The binder covers a patch of sirohydrochlorin cobaltochelatase where two helices flank strands and loops, a surface that mixes charged side chains, nonpolar ones and exposed backbone. The binder itself is a helical miniprotein of 64 residues.

Target sequence: MEKGLLIVGHGSRSLEAQSTFERVVNTVRQKISYPIVEGASMEFSQPNIPASVKKMVECGIDEILIIPYFLYEGIHIKEDIPRIIRELSDIYKNITFKMGQPIGLDSLLPELIVKRVSEMEERKSIEKRK

Starting binder sequence: SAMERAAGSPEYLQDLRQLFRYAIAAGNNRKQLRFVRRVLERALRVAESPEYRELLREVERALQ

This is the structural model for those sequences.
């Protein structure tokens, strides 16, 4: 059984925003022992979910784990991604799809905010000593 | 299979090259390199290609 990871973002017309998303995908790819890790965008950018899934299936992936790169549960999480997964399951009957929770539903995210505040306070203290 | 239908297309070769570059960027990730090797071996059984053979040699060198 070969497993693939698909990280799904909203997409953006901004090249900087898409570059940032791609950096997240690349970092996860470097840290996880999955044979294939891909990104996809809901809107504005390529690849979309069907395109990334097609690539994974063509490379022999049997199971695709989907992580929404979203801070909030909106219409994409509740409706659009599940609908697309159902459609793809009808096309690829031998592929298992599993959708995980979005990154915003994890205690690590509040911890990141705390970390960022501490970094700001540390820079402020250094500036005062100069 | 979906692999067999894709084998031989220029897009498939580009996809496999990208997977190789990703594995190299991940510090010669051996699981990712072995996956790319398996895919290339299957592709070569369906479509003879000097480009697939060259990439396979690169993958094998990286696995040494």
């Amino acid at each position: 059984m070969e497993k693939g990871l698909l990280i799904v973002g909203h997409g953006s017309r901004s090249l900087e925003a898409q570059s940032t998303f791609e950096r997240v995908v690349n970092t996860v790819r470097q840290k996880i022992s999955y044979p294939i890790v891909e990104g996809a965008s809901m809107e504005f950018s390529q690849p979309n979910i069907p395109a990334s899934v097609k690539k994974m299936v063509e490379c022999g992936i049997d199971e695709i784990l989907i992580i929404p790169y979203f801070l909030y549960e909106g219409i994409h999480i509740k409706e659009d991604i599940p609908r697309i997964i159902r459609e793809l399951s009808d096309i690829y009957k031998n592929i298992t799809f599993k959708m995980g929770q979005p990154i915003g539903l994890d205690s690590l995210l509040p911890e990141l905010i705390v970390k960022r505040v501490s970094e700001m306070e540390e820079r402020k203290s250094i500036e005062k000593r100069k | 299979s979906a692999m067999e239908r894709a084998a031989g297309s220029p897009e498939y070769l580009q996809d496999l090259r990208q997977l190789f570059r990703y594995a190299i960027a991940a510090g010669n990730n051996r699981k990712q390199l072995r996956f790319v090797r398996r895919v290339l071996e299957r592709a070569l059984r369906v479509a003879e290609s000097p480009e697939y053979r060259e990439l396979l040699r690169e993958v094998e060198r990286a696995l040494q």

Nothing here is measured: every structure and outcome is a computed prediction. In each round a script edits the incumbent, the best design so far.

## Round 1: K31T

Binder Lys31, in helix 3, rests against target Ser33. Does K31T help or hurt?

Result: It helps, by prediction, and is carried forward. Thr31 touches target Ser33, Tyr34 and Pro35, and binder Asn29 gains hydrogen bonds to the backbone of target Arg29 and Ile32. The short, branched side chain may let the binder settle closer to this target loop.

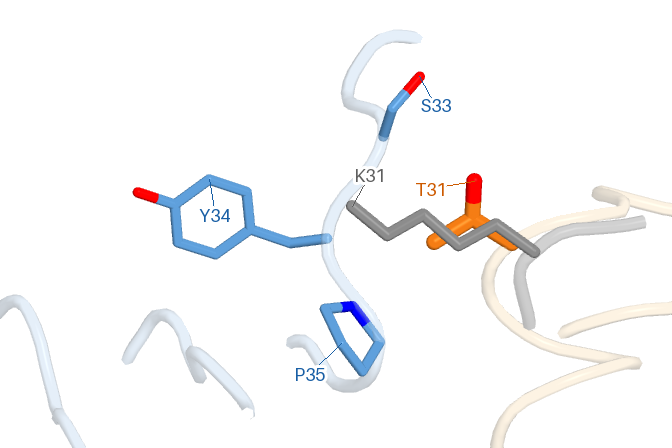
K31T, with the old side chain gray, the new one orange, and target Ser33, Tyr34 and Pro35 blue. Each close-up shows one of several predicted models, with close polar atoms joined by dashes; the description keeps to bonds found in a majority of the models.

## Round 2: A2T/D15P/N29E/F35S

Binder Ala2 grazes target Val57 and Glu58, Asp15 meets target Lys55, and Asn29 bonds to target backbone. Phe35 lies among target Glu2, Pro35, Ile36, Cys59 and Ile61. Does A2T/D15P/N29E/F35S push affinity up or down?

Result: Far down, as modelled, with no reliable placement of the binder. Losing the aromatic ring and putting proline in a helix are plausible causes, though neither is isolated.

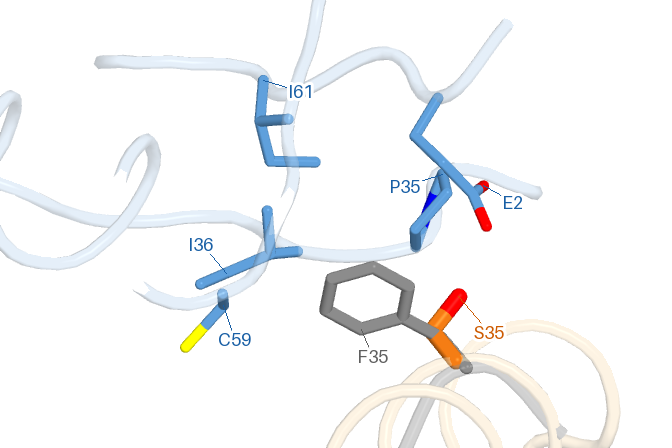
F35S on the incumbent's pose, near target Pro35, Ile36, Cys59 and Ile61.

## Round 3: A25T

The backbone of binder Ala25, in helix 2, hydrogen-bonds to target Gln30. Is A25T likely to gain or lose affinity?

Result: Likely neither; predicted affinity holds and the incumbent stays. Thr25 only brushes target Gln30, and binder Ala26 loses touch with target Arg29, apparently at little cost.

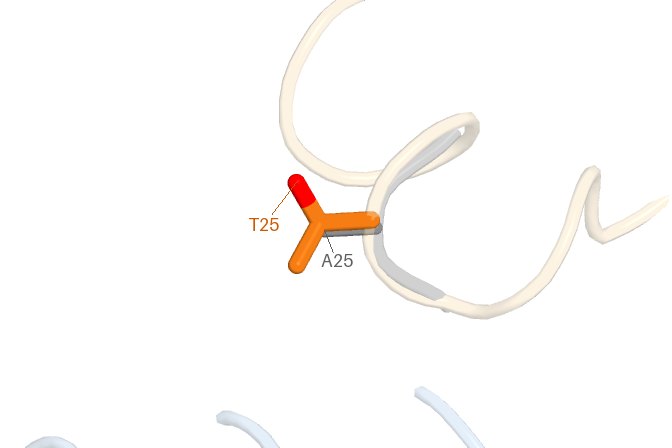
A25T, with no target residue near enough to draw.

## Round 4: N29W

Binder Asn29, in a loop, hydrogen-bonds to the backbone of target Arg29 and Ile32. Would N29W hurt the binder's grip?

Result: Yes, it is predicted to weaken binding greatly. Trp29 finds no lasting contact, and although binder Gly27 and Asn28 gain hydrogen bonds, helix 2 loses contacts. The small amide probably fits the target backbone in a way that a bulky indole cannot.

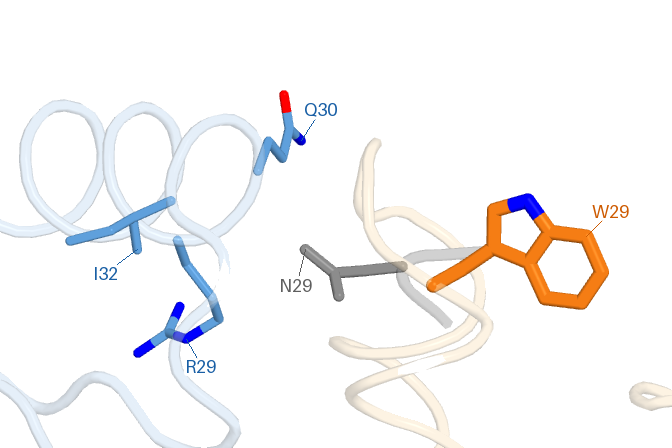
N29W beside target Arg29, Gln30 and Ile32.

## Round 5: A25L

Binder Ala25 still bonds to target Gln30 through its backbone. Does A25L help or hurt?

Result: Neither, in the prediction, so alanine stays. Leu25 makes no persistent target contact. With threonine also tolerated, this side chain seems to matter little.

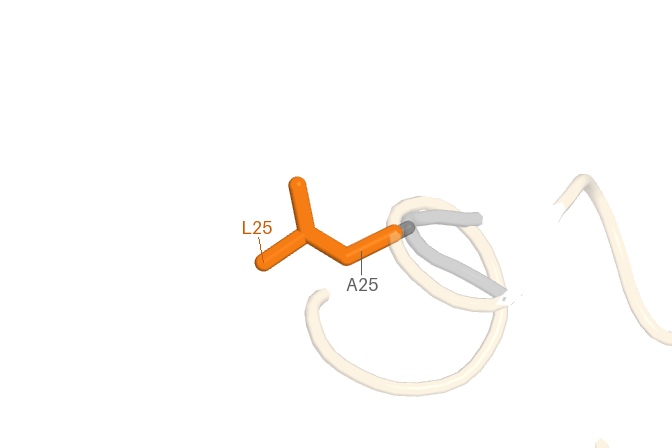
A25L, with no target residue within drawing range.

## Round 6: D15K/A26T/F35Y/R42K

Binder Asp15 touches target Lys55, and Ala26 meets target Arg29 and Gln30. Phe35 occupies the patch around target Ile36, while Arg42 bonds to the backbone of target Cys59. Which way would you expect D15K/A26T/F35Y/R42K to push affinity?

Result: Sharply down in the model, which finds no trustworthy bound arrangement. Lys15 may repel target Lys55, and the tyrosine hydroxyl may suit a largely nonpolar patch poorly, but the edits cannot be separated.

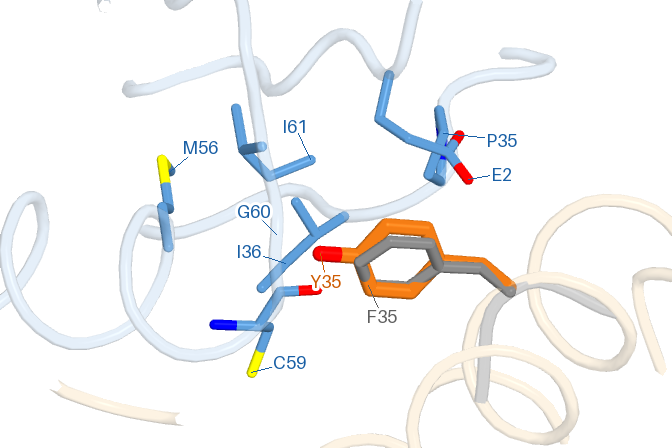
F35Y on the incumbent's pose, near target Pro35, Ile36, Cys59 and Ile61.

## Round 7: Y22N

Binder Tyr22, in helix 2, lies against target Arg29. Is Y22N likely to gain or lose affinity?

Result: It is predicted to gain, and becomes the incumbent. Asn22 still touches target Arg29, while binder Ala25 loses its hydrogen bond. These contacts do not explain the improvement.

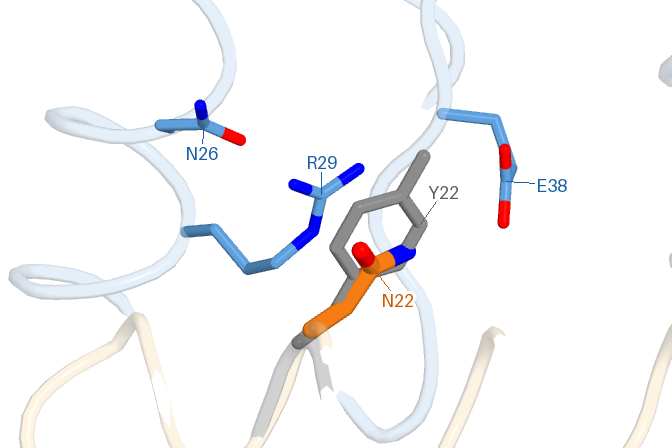
Y22N with target Asn26, Arg29 and Glu38.

## Round 8: Y12F/N22D/T31H/Y52L

Binder Tyr12 hydrogen-bonds to the backbone of target Glu58, Asn22 meets target Arg29, and Thr31 spans target Ser33 to Pro35. Binder Tyr52 has no regular target contact. Would Y12F/N22D/T31H/Y52L hurt the grip?

Result: No, modelled binding holds steady, and the incumbent stays. Phe12 loses the hydrogen bond and His31 touches only target Ser33. Asp22 forms a salt bridge with target Arg29 but sits near the like charge of target Glu38. Gains and losses may cancel.

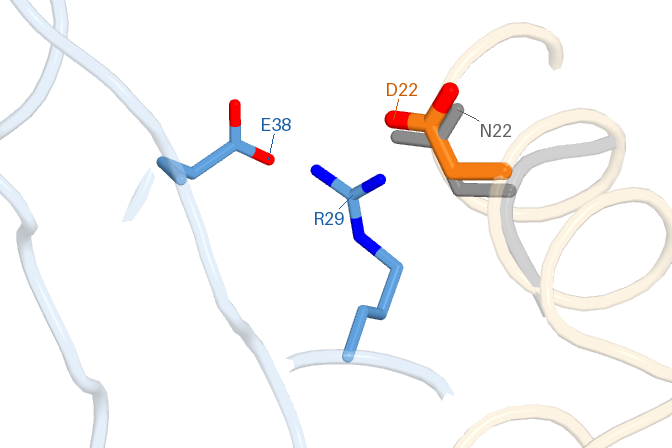
N22D with target Arg29 and Glu38.

## Round 9: A2L/A6S/D15E/L16A

Binder Ala2 and Ala6, in helix 1, rest on target Glu58. Asp15 meets target Lys55, and Leu16 skims target Cys59. Does A2L/A6S/D15E/L16A help or hurt?

Result: It hurts predicted binding. Leu2 and Glu15 keep their partners, and Ser6 even adds a hydrogen bond to target Glu58, but Ala16 loses contact. Trimming leucine might loosen the binder's own packing, though the cause is unresolved.

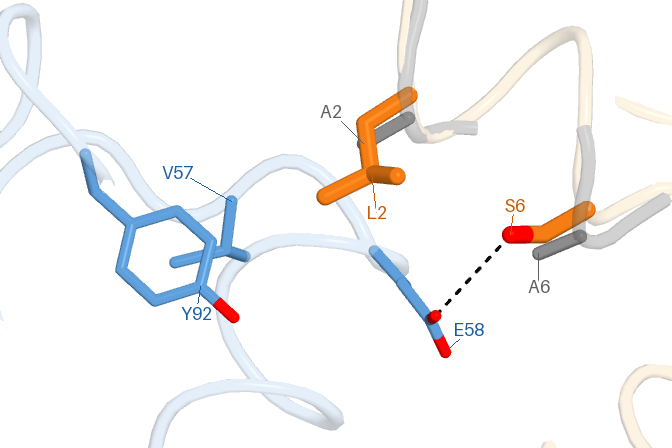
A2L and A6S with target Val57, Glu58 and Tyr92.

## Round 10: M3F

Binder Met3, in helix 1, makes glancing contact with target Glu58. In your view, does M3F push affinity up or down?

Result: Down, by prediction. Phe3 touches the same glutamate just as lightly, so the contacts offer no clear reason.

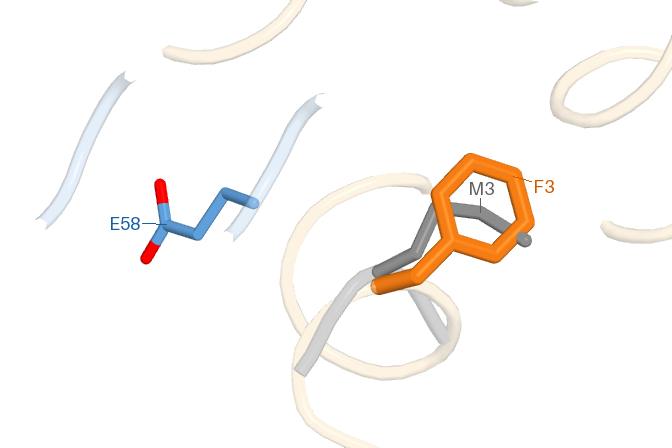
M3F beside target Glu58.

## Round 11: A2P

Binder Ala2 sits against target Glu58. Is A2P likely to gain or lose affinity?

Result: Likely neither; computed affinity holds and the edit is not kept. Pro2 touches target Val57 as well as Glu58. Proline is often comfortable in a helix's first turn, which may explain the tolerance.

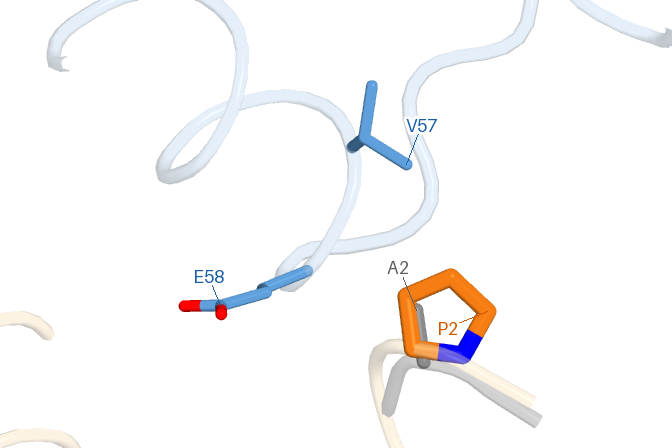
A2P with target Val57 and Glu58.

## Round 12: R38H

Binder Arg38, in helix 3, forms a salt bridge with target Glu2. Would R38H hurt the grip?

Result: Yes, predicted binding weakens greatly, and the binder's position becomes uncertain. Histidine is shorter and mostly uncharged at neutral pH, so it probably cannot sustain the bridge.

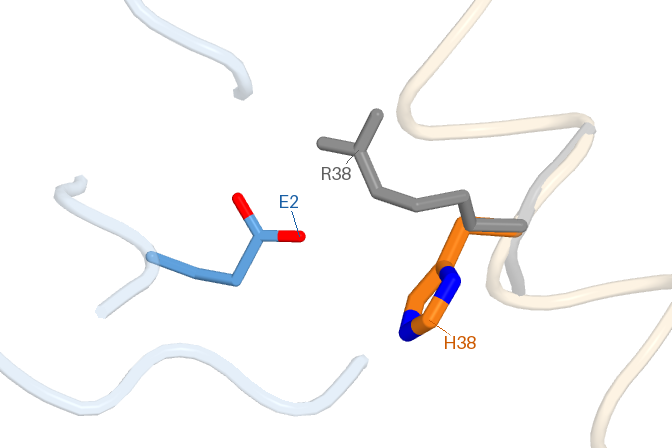
R38H on the incumbent's pose, beside target Glu2.

## Round 13: A2P/D15T/S49D/V59T

Binder Ala2 touches target Glu58, and Asp15 meets target Lys55 close to that same glutamate. Binder Ser49 and Val59 lack stable target contacts. Does A2P/D15T/S49D/V59T help or hurt?

Result: Neither, as computed, and the incumbent stays. Pro2 again reaches target Val57. Thr15 stays against target Lys55, though binder Leu19 slips off it. Position 15 apparently need not be charged.

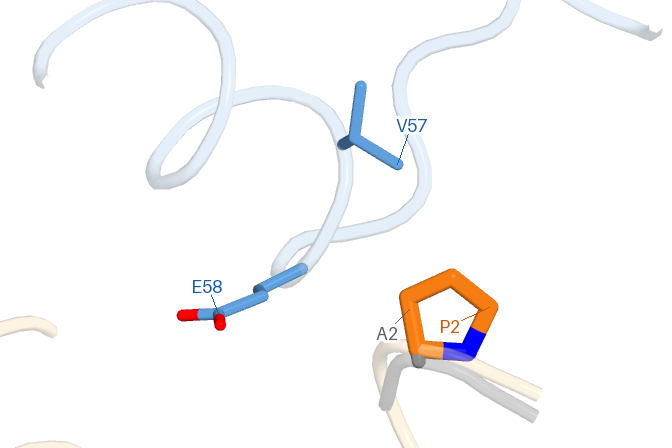
A2P beside target Val57 and Glu58.

## Round 14: L19E/A26T/Q32E/R42Q

Binder Leu19 touches target Ile36 and Lys55, Ala26 meets target Arg29 and Gln30, and Arg42 now grazes target Gly60. Binder Gln32 lies on target Pro35 and bonds to the backbone of target Arg29 and Tyr34. Does L19E/A26T/Q32E/R42Q move affinity up or down?

Result: Steeply down in the prediction, with no dependable binding mode. Glu19 would put charge against a nonpolar residue, and Glu32 cannot donate hydrogen bonds as glutamine does. Either may contribute, but neither is tested alone.

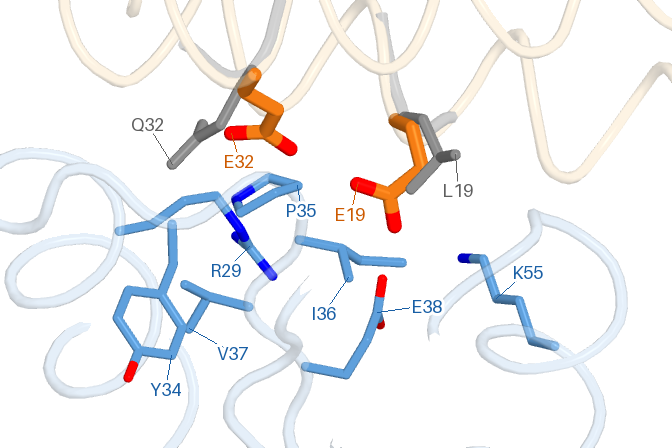
L19E and Q32E on the incumbent's pose, near target Arg29, Tyr34, Pro35, Ile36 and Lys55.

## Round 15: A26D

Binder Ala26, in helix 2, nestles against target Arg29 and Gln30. Is A26D likely to gain or lose affinity?

Result: It is expected to lose affinity. Asp26 touches only target Gln30, forming no salt bridge, and binder Asn29 loses its bond to target Arg29. A larger, charged group may disturb a close fit.

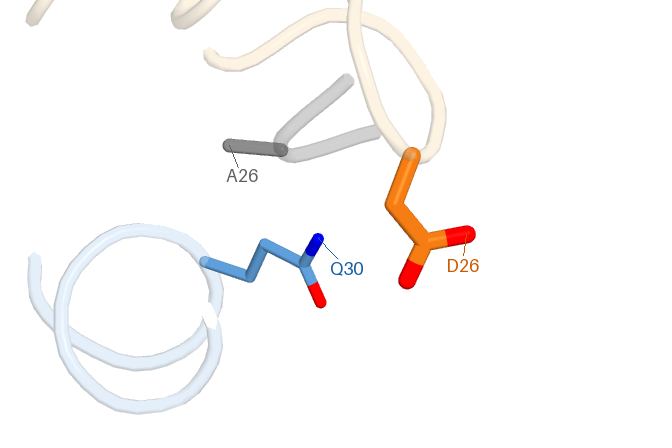
A26D beside target Gln30, with the old binder laid onto the new pose.

## Round 16: A2P/Q14E/Q18R/N28G

Binder Ala2 rests on target Glu58, and Gln18, in helix 2, brushes target Lys55. Binder Gln14 and Asn28 make no consistent target contact. Would A2P/Q14E/Q18R/N28G hurt the grip?

Result: No, it improves predicted binding, and all four edits are kept. Arg18 forms a salt bridge with target Glu38, and binder Asp15 gains one with target Lys55. Pro2 adds target Val57, while Glu14 and Gly28 remain without steady contacts. Since A2P alone is neutral, the bridges are a plausible explanation, but no variant isolates Q18R.

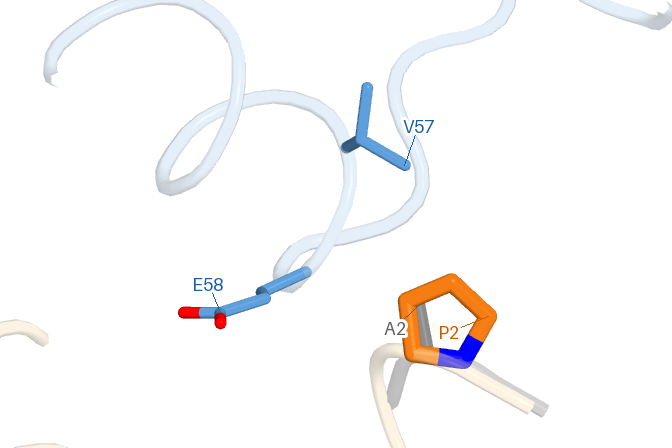
A2P next to target Val57 and Glu58.

## What this target wants

The best design carries A2P/Q14E/Q18R/Y22N/N28G/K31T. It ranks far above the start, and its interface is predicted with confidence.

Final binder sequence: SPMERAAGSPEYLEDLRRLFRNAIAAGGNRTQLRFVRRVLERALRVAESPEYRELLREVERALQ

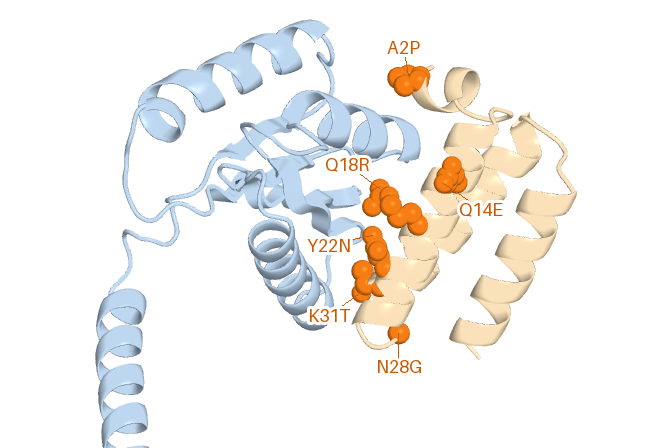
The final complex, with the target pale blue, the binder pale orange and side chains that differ from the start as orange spheres.

The predictions favor a nonpolar centre, with binder Phe35, Leu19 and Val39 covering target Pro35, Ile36, Cys59 and Ile61, although the evidence comes from contacts and combined edits. Beside it, they favor amides at binder positions 29 and 32 to bond with target backbone, and compact residues in binder Asn22, Ala26 and Thr31.

Around this centre they favor complementary charges: binder Arg38 with target Glu2 has the clearest support, followed by binder Arg18 with target Glu38 and binder Asp15 with target Lys55. Binder position 25 tolerates threonine or leucine, and position 2 accepts proline.

Single edits argue against phenylalanine at binder position 3, aspartate at 26, tryptophan at 29 and histidine at 38. With less certainty, the predictions also discourage replacing binder Phe35 or placing acids at positions 19 and 32.